The target was the UPF0213 protein EZJ58_4685, from Bacteria.

Target sequence: MSTSWYLYLIRTGDGILYTGITTDVTRRLRQHERGVGAKALRGRGPLTLVFHCPAGDRSNALQWEYRIKQLTHGQKEQLVSAPVSALEDMWSSVFPRRA

Starting antibody Fv, with each chain numbered sequentially: VH: EVQLQESGPSLVKPSQTLSLTCSVTGDTINILIWSWIRKFPGNKLEYMGYIDVIDRTYYHPSLKSRISITRDTSKNQYYLQLNSVTTEDTATYYCARGELDYWGQGTSVTVSS VL: DIVLTQSPATLSVTPGDSVSLSCRASQSVKINLHWYQQKSHESPRLLIKYIDVRMSGIPSRFSGSGSGTDFTLSINSVETEDFGMYFCQQSSNLPYTFGGGTKLEIK

Modelled complex:
């Protein structure tokens, strides 16, 4: 049985969106805030979790992370403003193939 | 389809505790941050604070000694408690999702003897 | 606290006019500047986030611009449904703060 993975986006203090995946969003956010998480987030506080969704198994989560990192700033902003219930339609419009 | 609805008393006496509930439908409260904002007479908006996915809170410094924001994910609700109210707390109170992209309809609260 | 100063306080126009609403921050908010519309007896509606990102469902006649401390909301060819209050808001520093608003009213 595969461990469930999650995709998340963090807003940095300078307004930039950071994309990540994890099995435990709570633990990962605390790591980032303590400076022992992603190198890219160190010193860029305050960090705000603005998006979080289930991403299936590790393979699917990695695929989604890769595709989201390729999005424009505007496309990422649309993603974080969408209702969770509308994510399926958004995936279809943003990704050529859903996992 | 995301809807937020504030509920609670419309009249509170000075020194009492104001308690409000935000009921959320069409989305789940356990994946974003959830805020309270109030609008004073005269159109001044004040950001009061938030609660996040790991139950961390932020409170406006002027309210820090009197405010509490909590949530109940099983009911898909989050709450505002403001202690020791005065007439200066008379305002319309709003709950809001995330980066303030969805707001409730607002609930008017008057603090008066 | 970062103070946001909106000008003018009131802007009286005829439908079809194009207008610009100003928001000036007391210190740099970088790109963390957002615009809301609030009509009578309604809650605020997010129009534009992060300077120039128009929210889904917001007409293309609305646009945002600026940087750092000086920001503008532009409305091309104002329509009757556009009258109401407009607020800017910053999310660069806690506490988040709002401007005092600009009332857009019919001339």
């Amino acid at each position: 049985m595969s461990t469930s993975w999650y995709l998340y986006l963090i807003r940095t203090g300078d307004g930039i969106l950071y994309t990540g995946i994890t099995t435990d969003v709570t633990r990962r956010l605390r790591q980032h805030e303590r400076g022992v998480g992603a190198k890219a987030l160190r010193g860029r506080g305050p960090l705000t979790l603005v998006f979080h969704c289930p991403a299936g198994d590790r393979s699917n989560a990695l695929q989604w992370e890769y595709r989201i990192k390729q999005l424009t700033h505007g496309q990422k902003e649309q993603l974080v403003s969408a209702p969770v219930s509308a994510l399926e339609d958004m995936w279809s419009s943003v990704f050529p193939r859903r996992a | 389809e995301v809807q937020l609805q504030e509920s609670g008393p419309s009249l509170v006496k000075p020194s009492q505790t104001l308690s409000l509930t935000c009921s959320v439908t069409g989305d789940t409260i356990n994946i974003l941050i959830w805020s309270w904002i109030r609008k004073f007479p005269g159109n001044k908006l004040e950001y009061m604070g938030y609660i996040d996915v790991i139950d961390r809170t932020y409170y406006h410094p002027s309210l820090k000694s009197r405010i509490s924001i909590t949530r109940d994910t099983s009911k898909n609700q989050y709450y505002l408690q403001l202690n020791s109210v005065t007439t200066e707390d008379t305002a319309t109170y709003y709950c809001a999702r995330g980066e303030l992209d969805y707001w409730g309809q607002g609930t008017s609260v008057t603090v008066s003897s | 606290d970062i103070v946001l100063t909106q000008s003018p306080a009131t802007l009286s126009v005829t439908p079809g006019d194009s207008v610009s609403l100003s928001c000036r921050a007391s210190q740099s908010v970088k790109i963390n500047l957002h615009w809301y519309q609030q009509k009578s007896h309604e809650s605020p509606r997010l129009l534009i986030k992060y300077i120039d990102v128009r929210m889904s469902g917001i007409p293309s006649r609305f646009s945002g611009s600026g940087s750092g401390t000086d920001f503008t909301l532009s409305i091309n060819s104002v329509e009757t449904e556009d009258f109401g209050m407009y607020f800017c808001q910053q999310s660069s520093n806690l506490p988040y703060t709002f401007g005092g608003g600009t009332k857009l009213e019919i001339k």

All structures and binding effects here were predicted by computer, not measured.

Round 1 tried H:Glu99→Asp in CDR-H3, and affinity probably sank far below the baseline, which was the starting design. (H: and L: mark the binder's heavy and light chains; unprefixed positions belong to the target.) The glutamate had formed a salt bridge with Arg11 and rested against Val50, despite the like-charged Glu77 nearby. The variant could not be placed reliably. Aspartate keeps the charge but is one carbon shorter, so reach probably mattered.

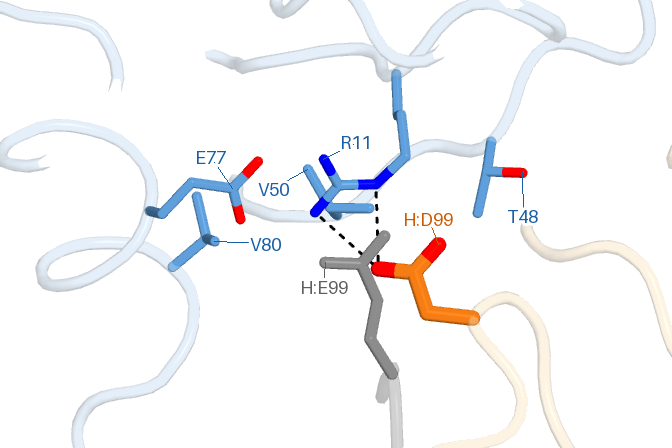
H:Glu99→Asp near Arg11, Val50 and Glu77, with the old side chain in gray, the new one in orange and target residues in blue. These views use one predicted model apiece and draw its polar contacts as dashes; some don't hold up in repeat predictions, and the text doesn't count them.

In round 2, L:Arg54→Leu in CDR-L2 behaved in the model as a binder equivalent to the baseline and was not kept. Neither residue made lasting contact with the target, which likely explains why losing the charge mattered so little.

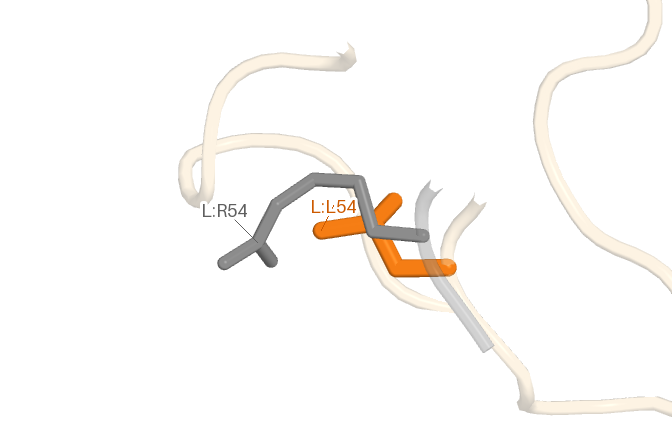
L:Arg54→Leu, with no target residue close enough to be drawn.

Round 3 tested H:Ile31→Val in CDR-H1, and predicted affinity came back flat, so isoleucine stayed. It had lain against His52 and Val84, while the smaller valine reached only His52. The Val84 contact apparently contributed little.

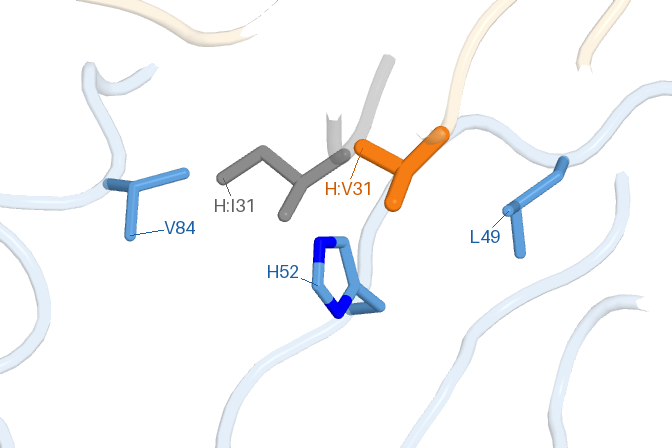
H:Ile31→Val beside Leu49, His52 and Val84.

With L:Ser92→Asp in CDR-L3, round 4, affinity probably fell well below the baseline. Serine had only grazed Gly13, and the variant had no dependable binding mode. So light a contact does not explain the loss, though a new negative charge near the loop carrying Asp14 may have been unwelcome.

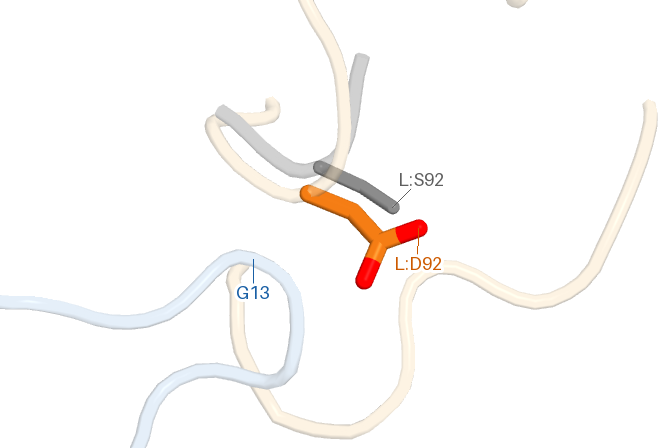
L:Ser92→Asp next to Gly13.

Round 5's variant, L:Lys49→Ile, was modelled as a badly compromised binder. Although it sat near the positive Arg11, this framework lysine had lain along Glu77, formed a salt bridge with it, and hydrogen-bonded to both its backbone and Ser81. Isoleucine can supply none of those polar interactions, a plausible reason why no convincing complex emerged.

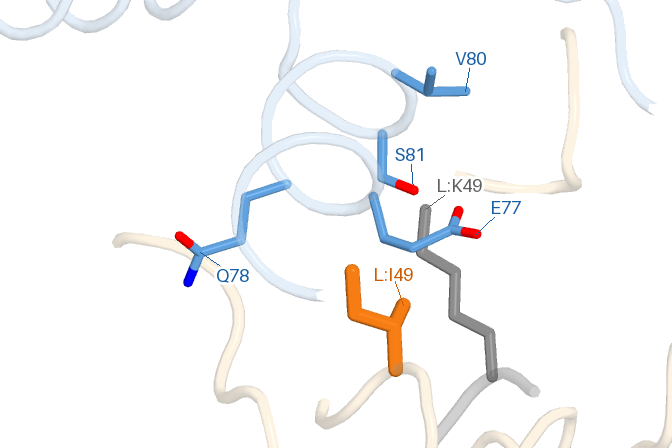
L:Lys49→Ile facing Glu77, Gln78, Val80 and Ser81.

Round 6 introduced H:Asp101→Pro in CDR-H3, and predicted affinity dropped sharply. Aspartate had merely brushed Val80 and Ser81, and the variant's position on the target was uncertain. Proline restricts the backbone and removes its amide hydrogen, so I suspect a change in loop shape.

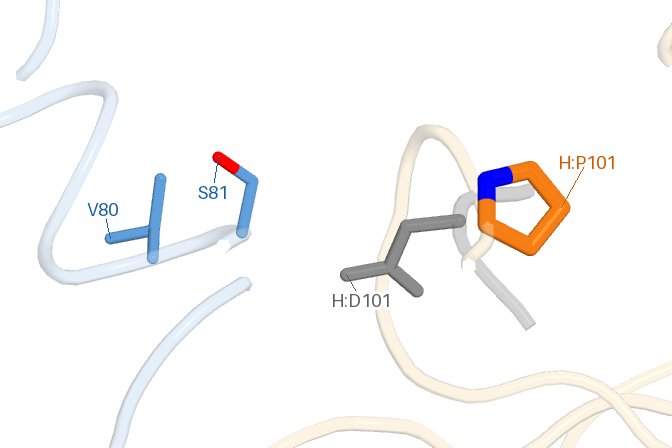
H:Asp101→Pro near Val80 and Ser81.

In round 7, the affinity of L:Tyr50→His in CDR-L2 probably stayed level with the baseline, and tyrosine was retained. It had hydrogen-bonded to Arg11 and pressed against Arg11 and Glu77, whereas histidine only skimmed those two and Gly15. H:Ile33 also lost Thr48, and L:Lys49 lost its packing and backbone hydrogen bond with Glu77. The contacts do not explain why this cost so little.

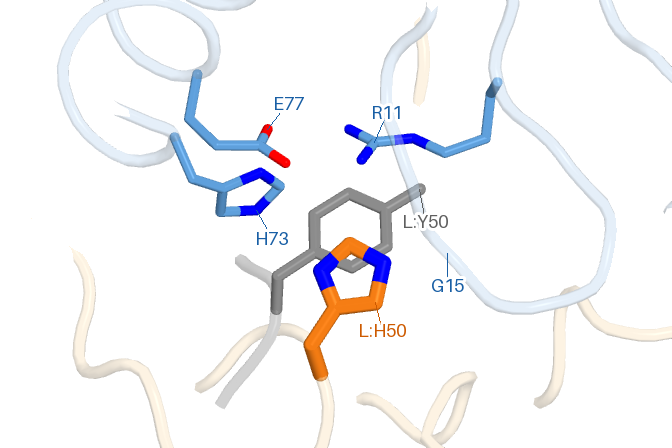
L:Tyr50→His among Arg11, Gly15, His73 and Glu77.

Round 8's variant, H:Glu99→His, behaved as a much poorer binder in the prediction. It could not be docked with confidence, and a mostly neutral ring would not replace the salt bridge to Arg11. Together with the aspartate result, this suggested that the position needed both negative charge and glutamate's length.

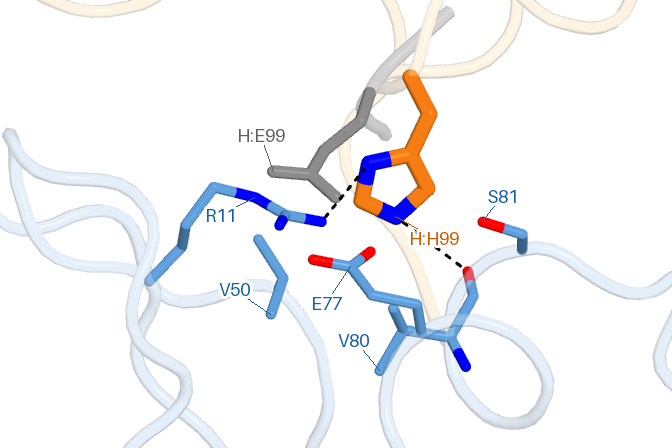
H:Glu99→His near Arg11, Val50 and Glu77.

For L:Ile31→Gly in CDR-L1, round 9, computed affinity was steeply down. Isoleucine had covered Gly15, and without it no reliable complex was found. A target glycine leaves backbone exposed for a hydrophobic side chain to lie against. The substitution presumably removed that cover and may also have loosened the loop.

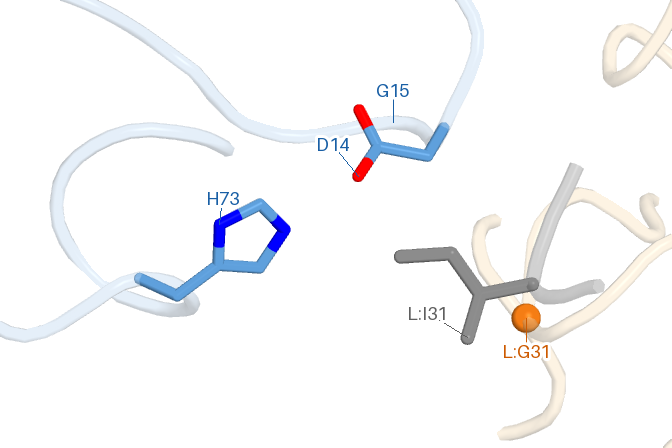
L:Ile31→Gly beside Asp14, Gly15 and His73.

Round 10 tried L:Met55→Thr in CDR-L2, and affinity probably slipped below the baseline. Methionine had made only glancing contact with Ser81, and the variant's placement was unresolved. The contacts say little here, but short, branched threonine may have supported the neighboring binder residues less well.

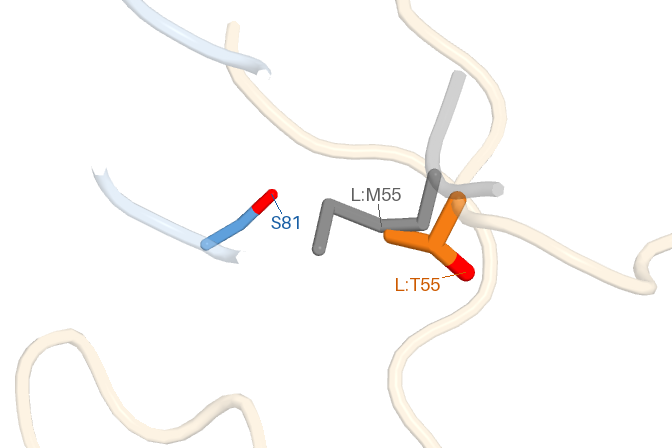
L:Met55→Thr near Ser81.

In round 11, H:Ile29→Tyr in CDR-H1 was modelled as a greatly improved binder and became the baseline. Isoleucine had had no persistent contact with the target. Tyrosine lay across His52, Cys53, Pro54 and Ser85, and its backbone hydrogen-bonded to His52.

The surroundings shifted too. H:Asn30 gained contact with Phe51 and a hydrogen bond to the His52 backbone, and H:Leu32 reached Leu49. Meanwhile H:Val2 lost Pro83, H:Ile31 lost His52 and H:Val53 lost Leu49. My reading is that the broad ring covered unused surface and settled the loop along the target's strand.

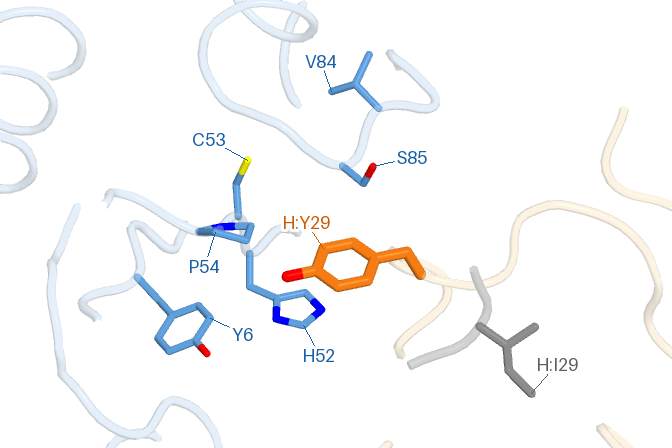
H:Ile29→Tyr with His52, Cys53, Pro54 and Ser85.

Round 12 added L:Val53→Ile in CDR-L2, and predicted affinity was essentially unchanged, so valine stayed. Isoleucine kept valine's contact with Glu77 and also reached His73. An extra methyl group against this polar helix surface apparently bought little.

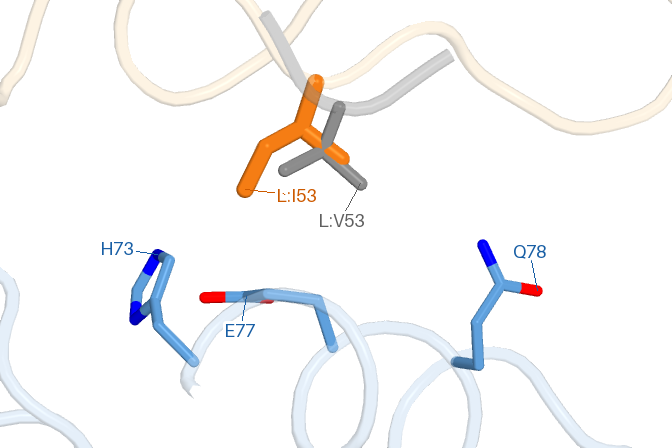
L:Val53→Ile beside His73, Glu77 and Gln78.

With H:Asp101→Tyr in round 13, affinity probably fell below the baseline. Aspartate had no stable target contact in this background, while tyrosine leaned on Ser81, so an added contact came with a poorer result. Since proline had also hurt, aspartate may have been helping to hold CDR-H3 in shape.

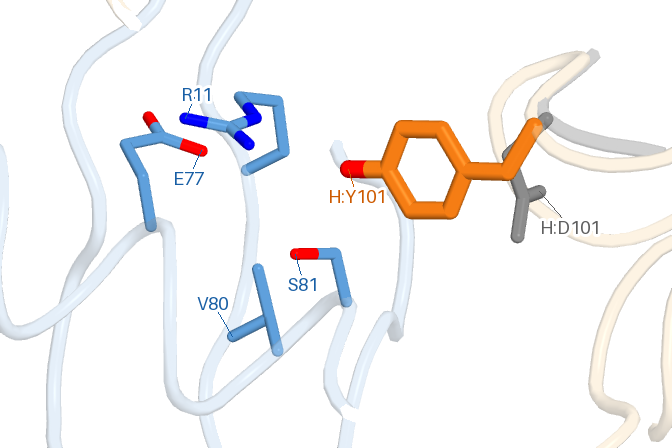
H:Asp101→Tyr near Arg11, Glu77, Val80 and Ser81.

Round 14's variant, H:Arg56→Lys in CDR-H2, came out as a weaker binder in the model. In the baseline, arginine rested against Glu33 and hydrogen-bonded to the Leu47 backbone. Lysine stayed against Glu33 and formed a salt bridge with it, but lost the backbone bond. Arginine's longer reach and additional hydrogen-bond donors may have suited this spot better.

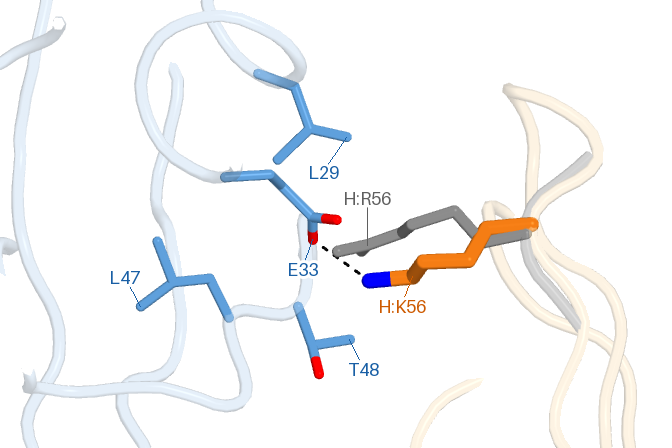
H:Arg56→Lys near Leu29, Glu33, Leu47 and Thr48.

Round 15 tested H:Tyr29→Glu, and predicted affinity plunged. No trustworthy complex replaced the one in which tyrosine had spanned His52, Cys53, Pro54 and Ser85. Glutamate lacks a flat ring, and burying its charge against that patch would probably be costly.

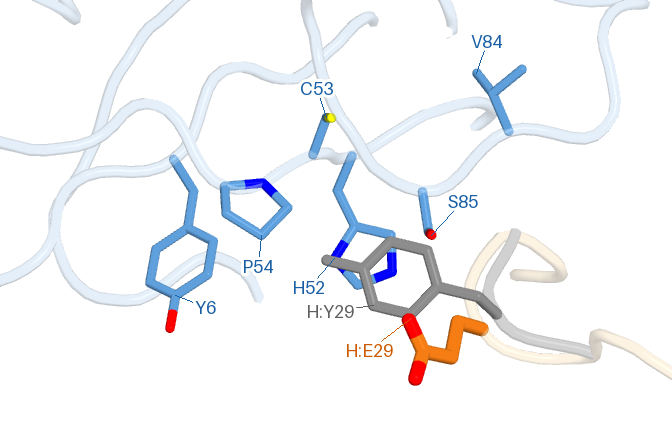
H:Tyr29→Glu laid onto the earlier design's pose, near His52, Cys53, Pro54 and Ser85.

In round 16, the affinity of H:Tyr29→Ala probably sank below the baseline. Alanine made only faint contact with His52 and Ser85. H:Asn30 traded its hydrogen bond to the His52 backbone for one to the Ala82 backbone, and H:Ile54 lost Leu29 and Arg30. The loss was milder than with glutamate, consistent with the ring providing useful packing and a negative charge adding its own penalty.

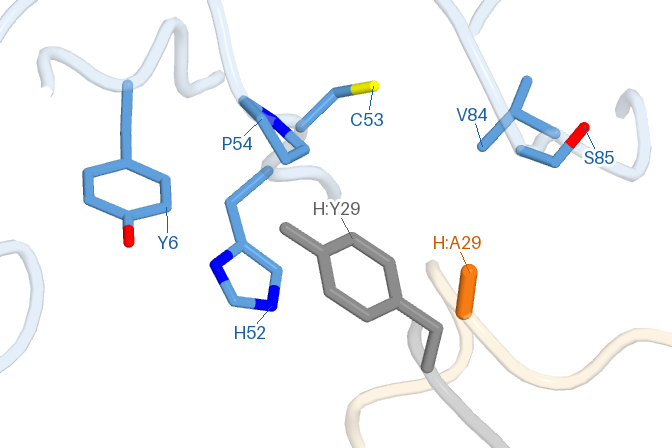
H:Tyr29→Ala near His52, Cys53, Pro54 and Ser85.

In round 17, H:Ile54→Trp in CDR-H2 behaved as an improved binder in the prediction and became the baseline. Isoleucine had sat against Thr26, Leu29 and Arg30 on a helix. Tryptophan kept the first two, exchanged Arg30 for Leu49 on the strand, and hydrogen-bonded to Thr26. The indole likely helped by bridging two leucines while offering a polar partner to the threonine.

There were costs, as H:Leu32 lost Phe51, and H:Arg56 lost its packing with Glu33 and its bond to Leu47 while coming near the like-charged Arg30. It did have a salt bridge to Glu33 in the resulting complex.

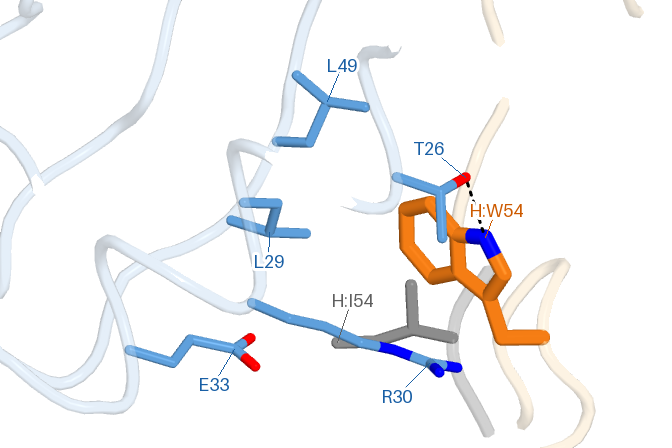
H:Ile54→Trp among Thr26, Leu29, Arg30 and Leu49.

The best design overall carried H:Ile29→Tyr/H:Ile54→Trp. It was predicted to bind far better than the start, with a confidently modelled interface.

Final sequence: VH: EVQLQESGPSLVKPSQTLSLTCSVTGDTYNILIWSWIRKFPGNKLEYMGYIDVWDRTYYHPSLKSRISITRDTSKNQYYLQLNSVTTEDTATYYCARGELDYWGQGTSVTVSS VL: DIVLTQSPATLSVTPGDSVSLSCRASQSVKINLHWYQQKSHESPRLLIKYIDVRMSGIPSRFSGSGSGTDFTLSINSVETEDFGMYFCQQSSNLPYTFGGGTKLEIK

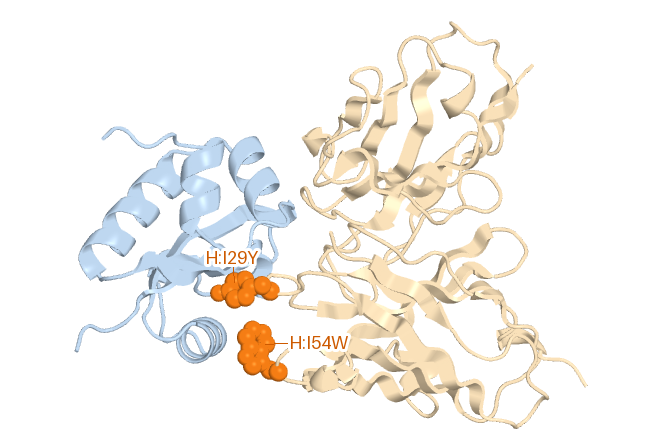
The whole final complex, with the target in pale blue, the binder in pale orange and the side chains that differ from the start as orange spheres.

For this target, the predictions favored large aromatics at two sites: tyrosine at H:29 over His52 and Cys53, and tryptophan at H:54 against Thr26, Leu29 and Leu49. Between them, H:Asn30 and H:Leu32 followed the strand from Leu49 to His52, though neither was varied.

They also favored specific charged partners, namely H:Glu99 for Arg11, L:Lys49 for Glu77 and Ser81, and H:Arg56 near Glu33. Gly15 appeared to want hydrophobic cover from L:Ile31, flanked by the untested L:Lys30 at Asp14 and L:Asn32 at the Gly13 backbone. H:31, L:50, L:53 and L:54 tolerated the substitutions tried.

The predictions argued against shortening or neutralizing H:Glu99, swapping H:Arg56 for lysine, making L:49 hydrophobic, stripping the side chain from H:29 or L:31, and putting an acid at H:29 or L:92. They also favored leaving H:Asp101 and L:Met55 alone, even though both made little contact with the target.